User: The target is an HTH merR-type domain-containing protein from Lactobacillaceae, and the design is a minibinder. How does it sit?

Target: MTNINPFSILKNVALGSTQVAHAAGVTSRQLRYWETQGYIKSLPEMVSNTRQYNLATVIKVMAIKQGLDSGLSLSGAVEAAKNIRDQSNYIGRFISETYQGYQQNNDGTVTLDFGSVKDHPEEKVTGVIGNKDSYFKITK

Starting binder: SEDEFQLLLLLYNIVANLIGKADDPEEYEKAREKAKKMFEKLMKLLKDSGEYEALEIIKDFYDELFNQ

A model of the two together, with the target as the first chain:
């Protein structure tokens, strides 16, 4: 019996640099330059000798292109893409370290368990996905 | 793994940064359209590359984000 983790499918995607350039609306020369500058990183060389990128790098290329199209300099577009990535990393780490589960309530709302307030084990942090809004509350 | 969760959250965060900075309905729609087009370009790239399983996963997120 094989459980297929959808994130292992996404993690294993490898896309050729020419296809990525075409899809993102940039040139292969731009991608090579960005790699030389350390703004993006290709996957280790494969038997095919074709430069390939993982999915996260493709998303970064597209984000840099959007920044350029909005009028940012290349360095500004790269910094904007980095800031989005950093925010995602911090939020993801925080959630992975604090989130403990959920419960679907009879009224259609969802309660999220985030554990206890640090140094206050009697005070629990609960997220609520309500019908009109989402919020945190502390319960004793 | 954490890497896999980070990729999902990156996709959500890109949408949030593009859409959430608009106080003006017109800017909101422009930002939403940019995010939508980015996903569509990604899905076309996956399709044209034969990455059909990855395409279906990204398509589910696209539908969740943009088609209600």
């Amino acid at each position: 019996m094989t459980n297929i983790n959808p994130f292992s499918i996404l993690k294993n995607v490898a896309l050729g640099s020419t296809q990525v350039a075409h899809a993102a609306g940039v040139t292969s020369r731009q991608l090579r330059y960005w790699e030389t500058q350390g703004y993006i990183k290709s996957l280790p060389e494969m038997v095919s000798n074709t430069r390939q990128y993982n999915l996260a790098t493709v998303i970064k290329v597209m984000a840099i292109k959007q920044g350029l199209d909005s009028g940012l300099s290349l360095s500004g577009a790269v910094e904007a893409a980095k800031n989005i990535r950093d925010q995602s990393n911090y939020i993801g780490r925080f959630i992975s370290e604090t989130y403990q589960g959920y419960q679907q309530n009879n009224d259609g709302t969802v309660t999220l368990d985030f554990g206890s307030v640090k140094d206050h084990p009697e005070e629990k942090v609960t997220g609520v996905i309500g019908n009109k809004d989402s919020y945190f509350k502390i319960t004793k | 793994s954490e890497d896999e969760f980070q990729l999902l959250l990156l996709l959500y965060n890109i949408v949030a940064n593009l859409i959430g900075k608009a106080d003006d309905p017109e800017e909101y729609e422009k930002a939403r359209e940019k995010a939508k087009k980015m996903f569509e370009k990604l899905m076309k790239l996956l399709k044209d590359s034969g990455e059909y399983e990855a395409l279906e996963i990204i398509k589910d997120f696209y539908d969740e984000l943009f088609n209600q």

Advisor: The structures and outcomes here are all computed, with no experimental confirmation. The binder has three helices. In the first, L7, L10, L11 and I14 cover a hydrophobic surface that includes the target's L55, I59 and I84, while N13 hydrogen-bonds to target S88. The second lays M38, L42 and L45 across target M62 and the stretch from L15 to A23. The third brings I57 and I58 against target L10.

User: What does A54→I do to the binder?

Advisor: It comes out behind in the prediction. In helix 3, A54 only grazes the target's I9, L10 and V13. Isoleucine reaches target L10, V13 and L55, but binder I57 loses target I9 and L10, and binder L10 loses R85. The added bulk may push its neighbours off the surface.

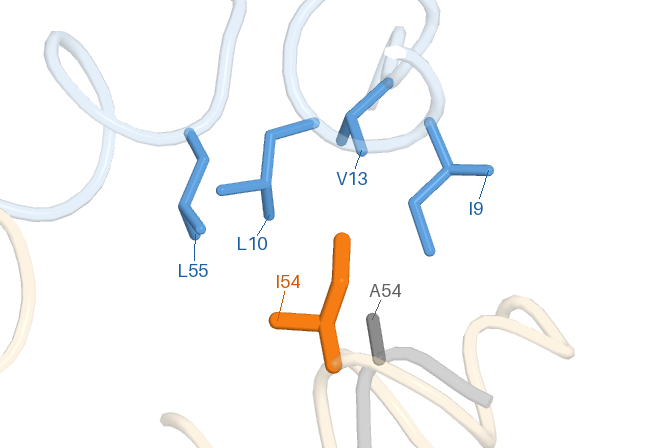
A54→I beside target I9, L10, V13 and L55, with the old side chain gray, the new one orange and target residues blue. Dashes in these pictures mark polar contacts in a single prediction; a bond that most other predictions lack is treated as absent in the text.

User: And L9→F/N13→Q/L46→A/E53→D?

Advisor: Predicted binding is greatly reduced. In the parent, the best design so far, L9 rests on target I91, N13 bonds to target S88, E53 touches target I9, and L46 is peripheral. The candidate has no reliable placement, so no single replacement can be blamed.

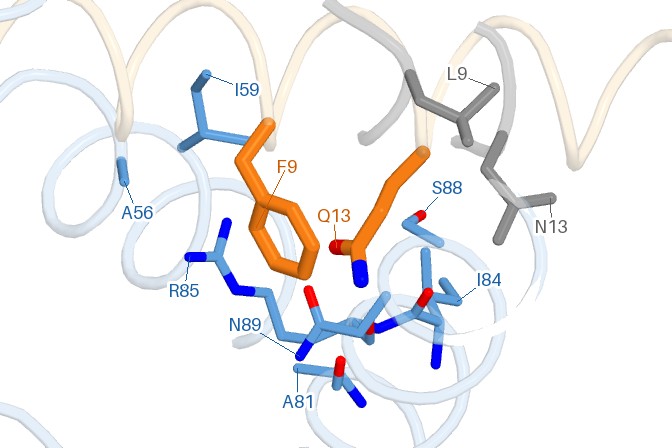
N13→Q and L9→F, overlaid on the parent's pose, near target I84, R85, S88 and N89.

User: How does E4→F/L9→H fare?

Advisor: The pair is predicted to be damaging. The binder's loop residue E4 hydrogen-bonds to target N5 and the S8 backbone; phenylalanine cannot, and lies against target F7 and K11. Histidine at 9 trades target I91 for G92, and binder N17 leaves target I84. Either the lost hydrogen bonds or the lost hydrophobic contact could matter.

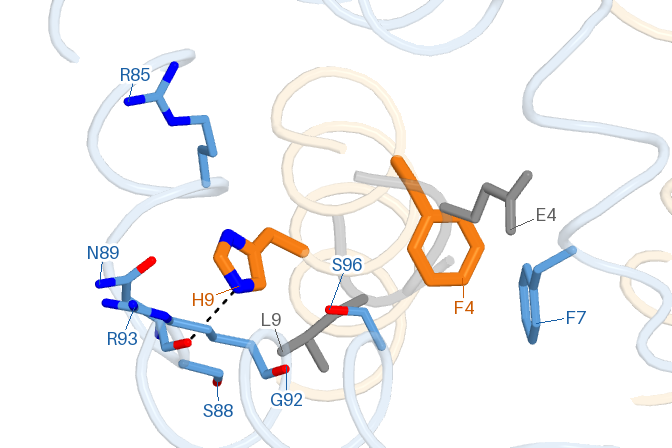
E4→F/L9→H with target F7, S88, N89 and G92, the old binder overlaid on the new pose.

User: What about L9→E/L11→I/N17→E/L42→M?

Advisor: This candidate falls far behind in the prediction, with no dependable pose. Binder L9 and N17 sit by the target's I91 and I84, while L11 and L42 share target I59. Negative charges beside hydrophobic side chains could be costly, but that remains a guess.

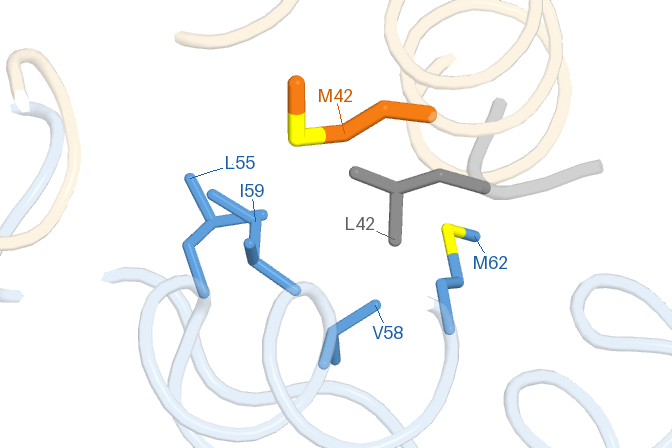
L42→M among target L55, V58, I59 and M62.

User: What happens with S49→R?

Advisor: It is predicted to be severely damaging. S49, in helix 2, just brushes target L15 and Q19, and with arginine the binder cannot be placed confidently. A long, charged side chain may not fit there, though the contacts do not establish why.

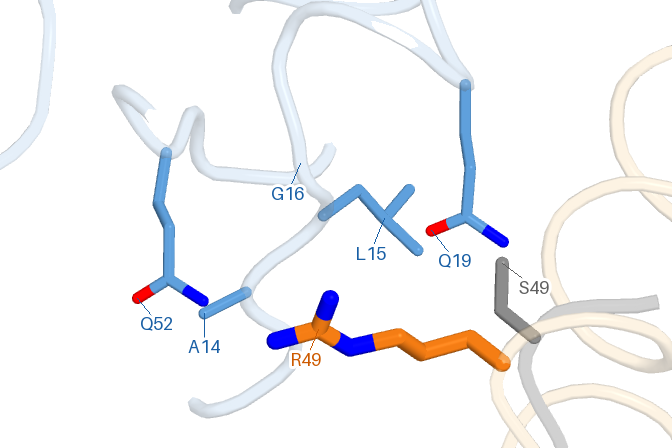
S49→R near target A14, L15, G16 and Q19.

User: And L8→Y?

Advisor: Predicted binding is essentially unchanged. L8, in helix 1, touches target F7, whereas tyrosine finds no consistent partner. Binder E2 meanwhile reaches target S96. The leucine's contact seems dispensable, and the parent stays.

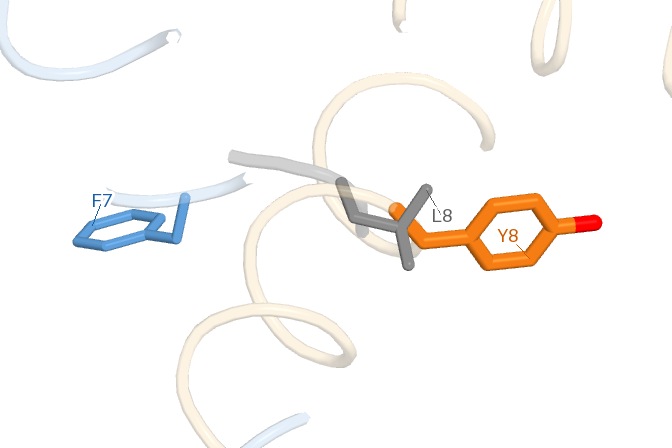
L8→Y beside target F7.

User: What does Q6→E/L46→I do?

Advisor: Both together are predicted to be tolerated, without a gain. Two marginal positions move closer: E6 meets target N89, and I46 meets target L55. Binder K34 loses its backbone hydrogen bond to target Q66. The changes may cancel, or each may count for little.

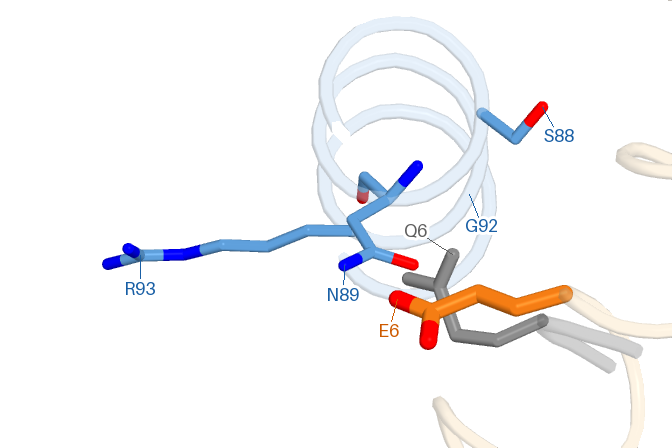
Q6→E with target S88, N89, G92 and R93.

User: How about A54→Y?

Advisor: Predicted binding drops sharply, and no trustworthy pose remains. Taken with the isoleucine result, this suggests little room between helix 3 and the target's I9, L10 and V13, a gap that suits alanine.

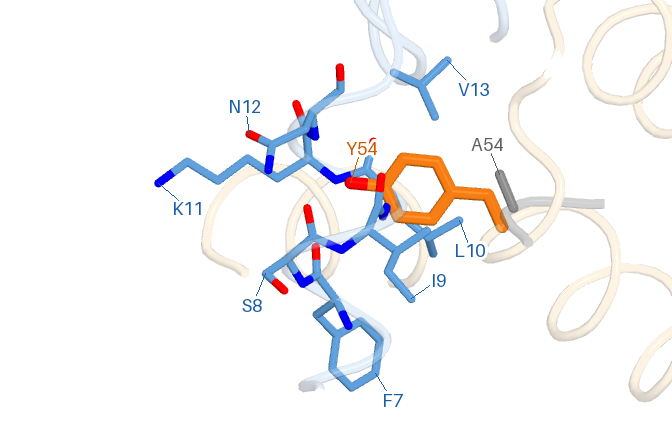
A54→Y, overlaid on the parent's pose, near target I9, L10 and V13.

User: And I14→R?

Advisor: It comes out level with the parent in the prediction. I14 lies on target I84; arginine reaches target A63 and Q66 instead, while binder K34 and M38 let go of Q66. Its flexible chain can plausibly supply some packing while keeping the charge near solvent.

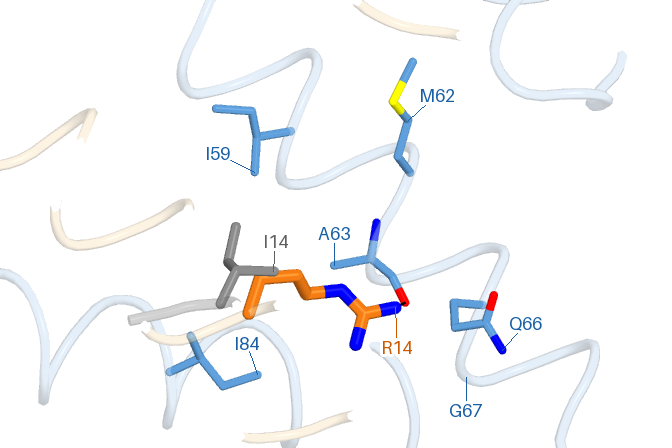
I14→R among target A63, Q66 and I84.

User: What about E4→R/Q6→M/L7→Y/A54→V?

Advisor: The set is predicted to be highly damaging, leaving the pose uncertain. It removes the glutamate that bonds to target N5 and S8, enlarges L7 against target L10, L55 and A56, and alters the lightly engaged Q6 and A54. Valine might crowd position 54, but the effects cannot be separated.

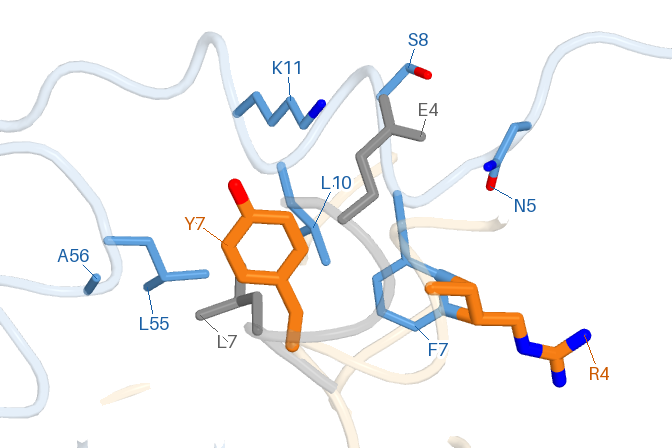
L7→Y and E4→R near target N5, S8, L10, L55 and A56.

User: How does K41→Y fare?

Advisor: Predicted binding is reduced. K41, in helix 2, skims target A23 and M62, and tyrosine settles on M62. Binder K34 loses its bond to target Q66, but that also happens in neutral candidates, so the contacts leave the decline unexplained.

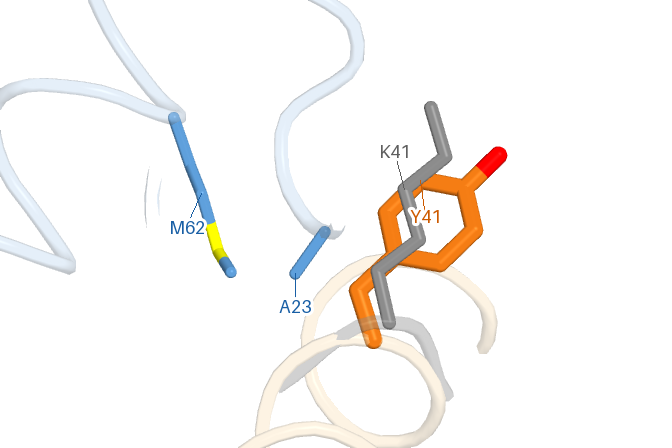
K41→Y beside target A23 and M62.

User: And L10→M/N13→H/K41→Y/L45→F?

Advisor: This one lands far behind in the prediction and lacks a credible pose. Alongside K41→Y, already unfavorable alone, it changes L10 against target I59 and I84, N13 at target S88, and L45 against target L15, Q19, V20 and A23. Disturbing both helices at once may be too much.

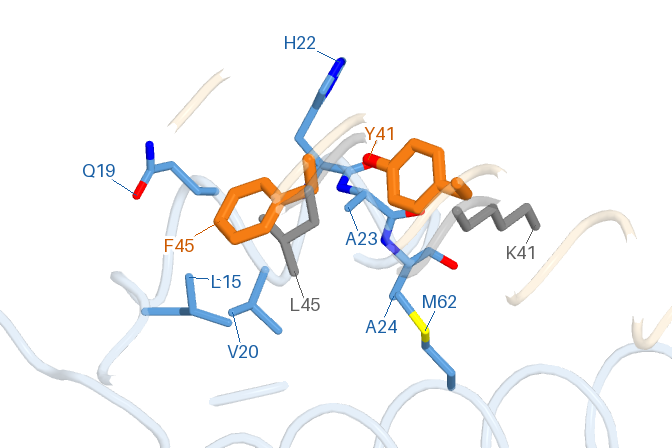
L45→F and K41→Y, overlaid on the parent's pose, near target L15, V20, A23 and M62.

User: What does I57→V do?

Advisor: It is predicted to be tolerated, though the parent stays. The shorter side chain in helix 3 keeps target P6 and L10 but gives up I9. Binder L18 takes over target Q66 from M38. A smaller hydrophobic residue apparently suffices.

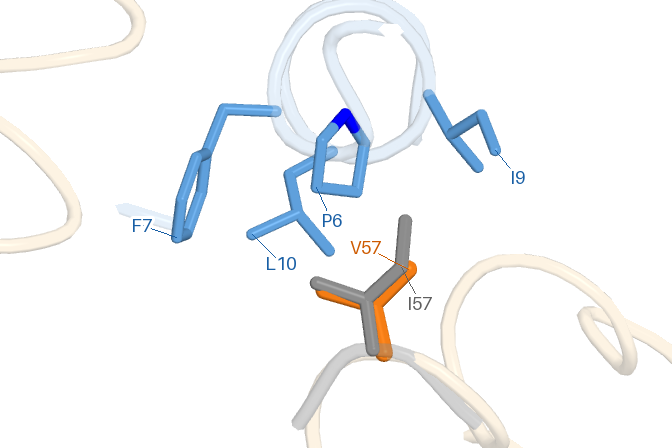
I57→V against target P6, I9 and L10.

User: What about L10→F?

Advisor: It comes out ahead in the prediction and becomes the parent. In helix 1, leucine contacts target I59, I84, R85 and S88. Phenylalanine keeps the first three and swaps S88 for K60. Its ring probably fills the space between the isoleucines and the nonpolar stems of K60 and R85 better. Elsewhere, binder S1 and E2 reach target F7 and S96, and L18 replaces K34 and M38 at target Q66.

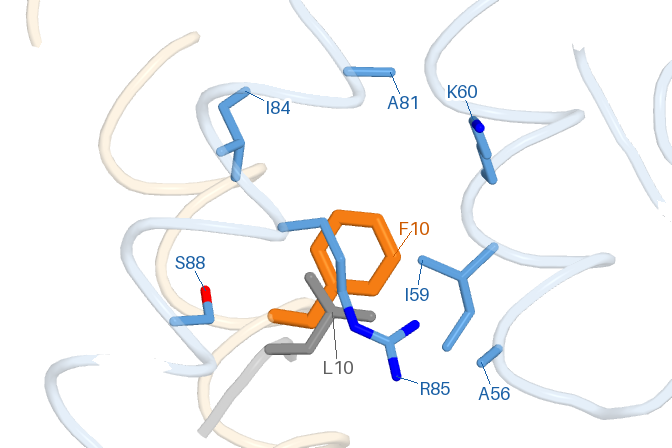
L10→F among target I59, K60, I84, R85 and S88.

User: And L7→P/K41→N?

Advisor: Predicted binding is improved, and both are carried forward with F10. P7 retains target L10 and L55 but releases A56 and I59. N41 hydrogen-bonds to the backbone of target A23, which lysine hardly reaches. Binder I57 gains target P6, while S1, E4 and I14 each shed a contact. Proline often suits the start of a helix, and asparagine adds a polar link, but neither is tested alone.

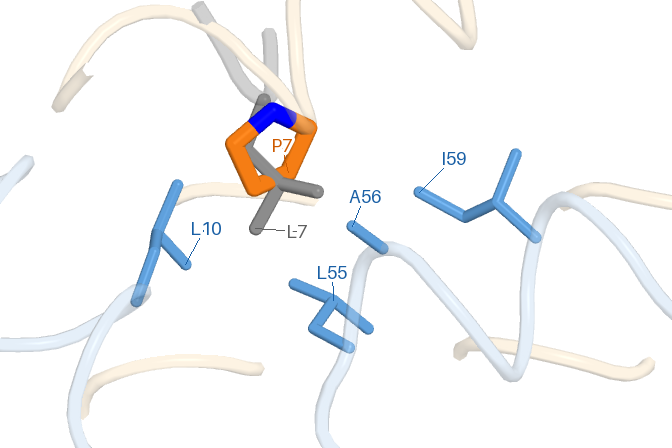
L7→P near target L10, L55, A56 and I59.

User: How does L45→M fare?

Advisor: The replacement is predicted to be damaging. Methionine keeps target L15, V20 and A23, adds V58, and meets Q19 through a backbone hydrogen bond rather than packing. Binder L46 also gains target V13. These additions do not explain the decline; perhaps branched leucine fits better than flexible methionine.

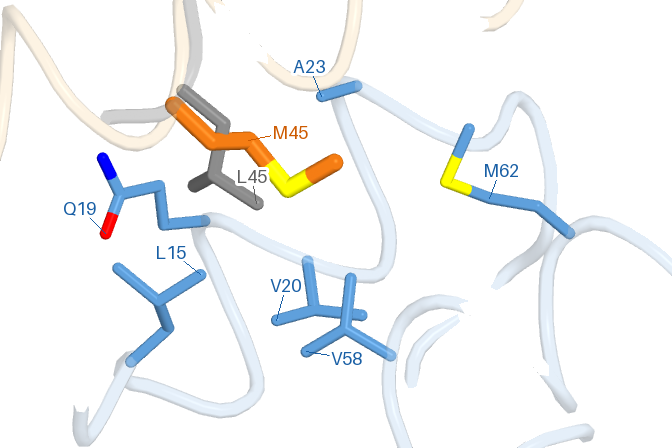
L45→M among target L15, Q19, V20, A23 and V58.

User: What about Q6→L/L9→I/L18→M/E53→K?

Advisor: The combination is predicted to be advantageous and becomes the parent. Q6 only grazes target S88 and N89, whereas leucine nestles against A56, R85, S88 and N89. Binder I9 stays on target S88 and I91, M18 on Q66, and K53 on the target's I9. Binder S1 and E2 also gain hydrogen bonds to target N89, K11 and N54. Burying leucine is a plausible contributor, though its share is not isolated.

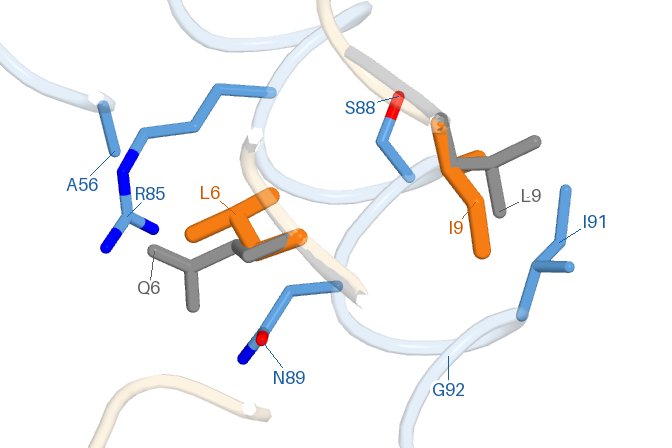
Q6→L and L9→I near target A56, R85, S88, N89 and I91.

User: And D3→V/L42→F?

Advisor: Predicted binding is strongly reduced. The binder's loop residue D3 hydrogen-bonds to target N89 and S96, but valine only touches R93, and the bonds from S1 and E2 disappear too. F42 adds target V58 and I59 to leucine's L55 and M62. The lost polar network may outweigh that packing, or the ring may crowd helix 2.

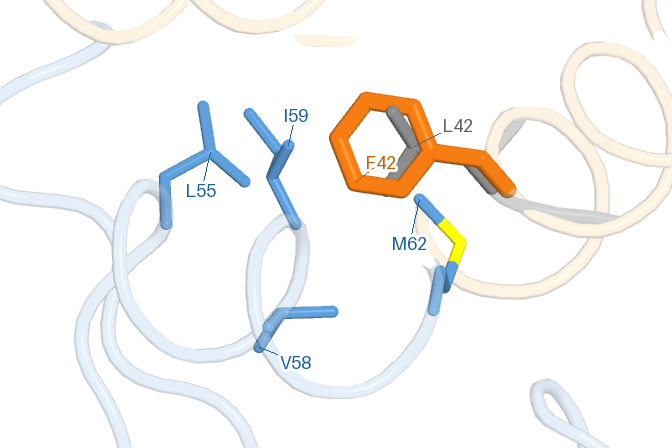
L42→F against target L55, V58, I59 and M62.

User: Which design is best overall?

Advisor: It carries Q6→L/L7→P/L9→I/L10→F/L18→M/K41→N/E53→K. It comes out far ahead of the start in the prediction, with a confidently modelled interface.

Its sequence is: SEDEFLPLIFLYNIVANMIGKADDPEEYEKAREKAKKMFENLMKLLKDSGEYKALEIIKDFYDELFNQ

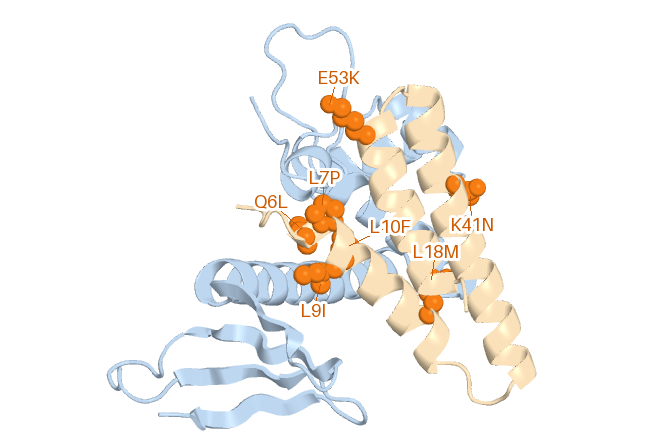
The final complex, with the target pale blue, the binder pale orange and side chains that differ from the start as orange spheres.

User: So what does this target want from a binder?

Advisor: The predictions favor a hydrophobic face on helix 1. The clearest case is aromatic F10 against target I59, K60, I84 and R85. Binder L6 beside target A56 and R85, and P7 on target L10 and L55, are supported only in combination. Aliphatic side chains continue the interface, with binder I9 on target I91, L42 on L55 and M62, L45 on L15 and V20, and I57 and I58 on target L10.

Polar partners complete the modelled fit. Binder E2 forms a salt bridge with target R85, while D3, E4 and N13 hydrogen-bond to target S96, N5 and S88, respectively. Binder positions 8, 14 and 57 allow some variation.

The predictions argue against bulk at binder position 54, arginine at 49, tyrosine at 41 and methionine at 45. Less certainly, they warn against replacing the acidic D3 or E4 with hydrophobic residues.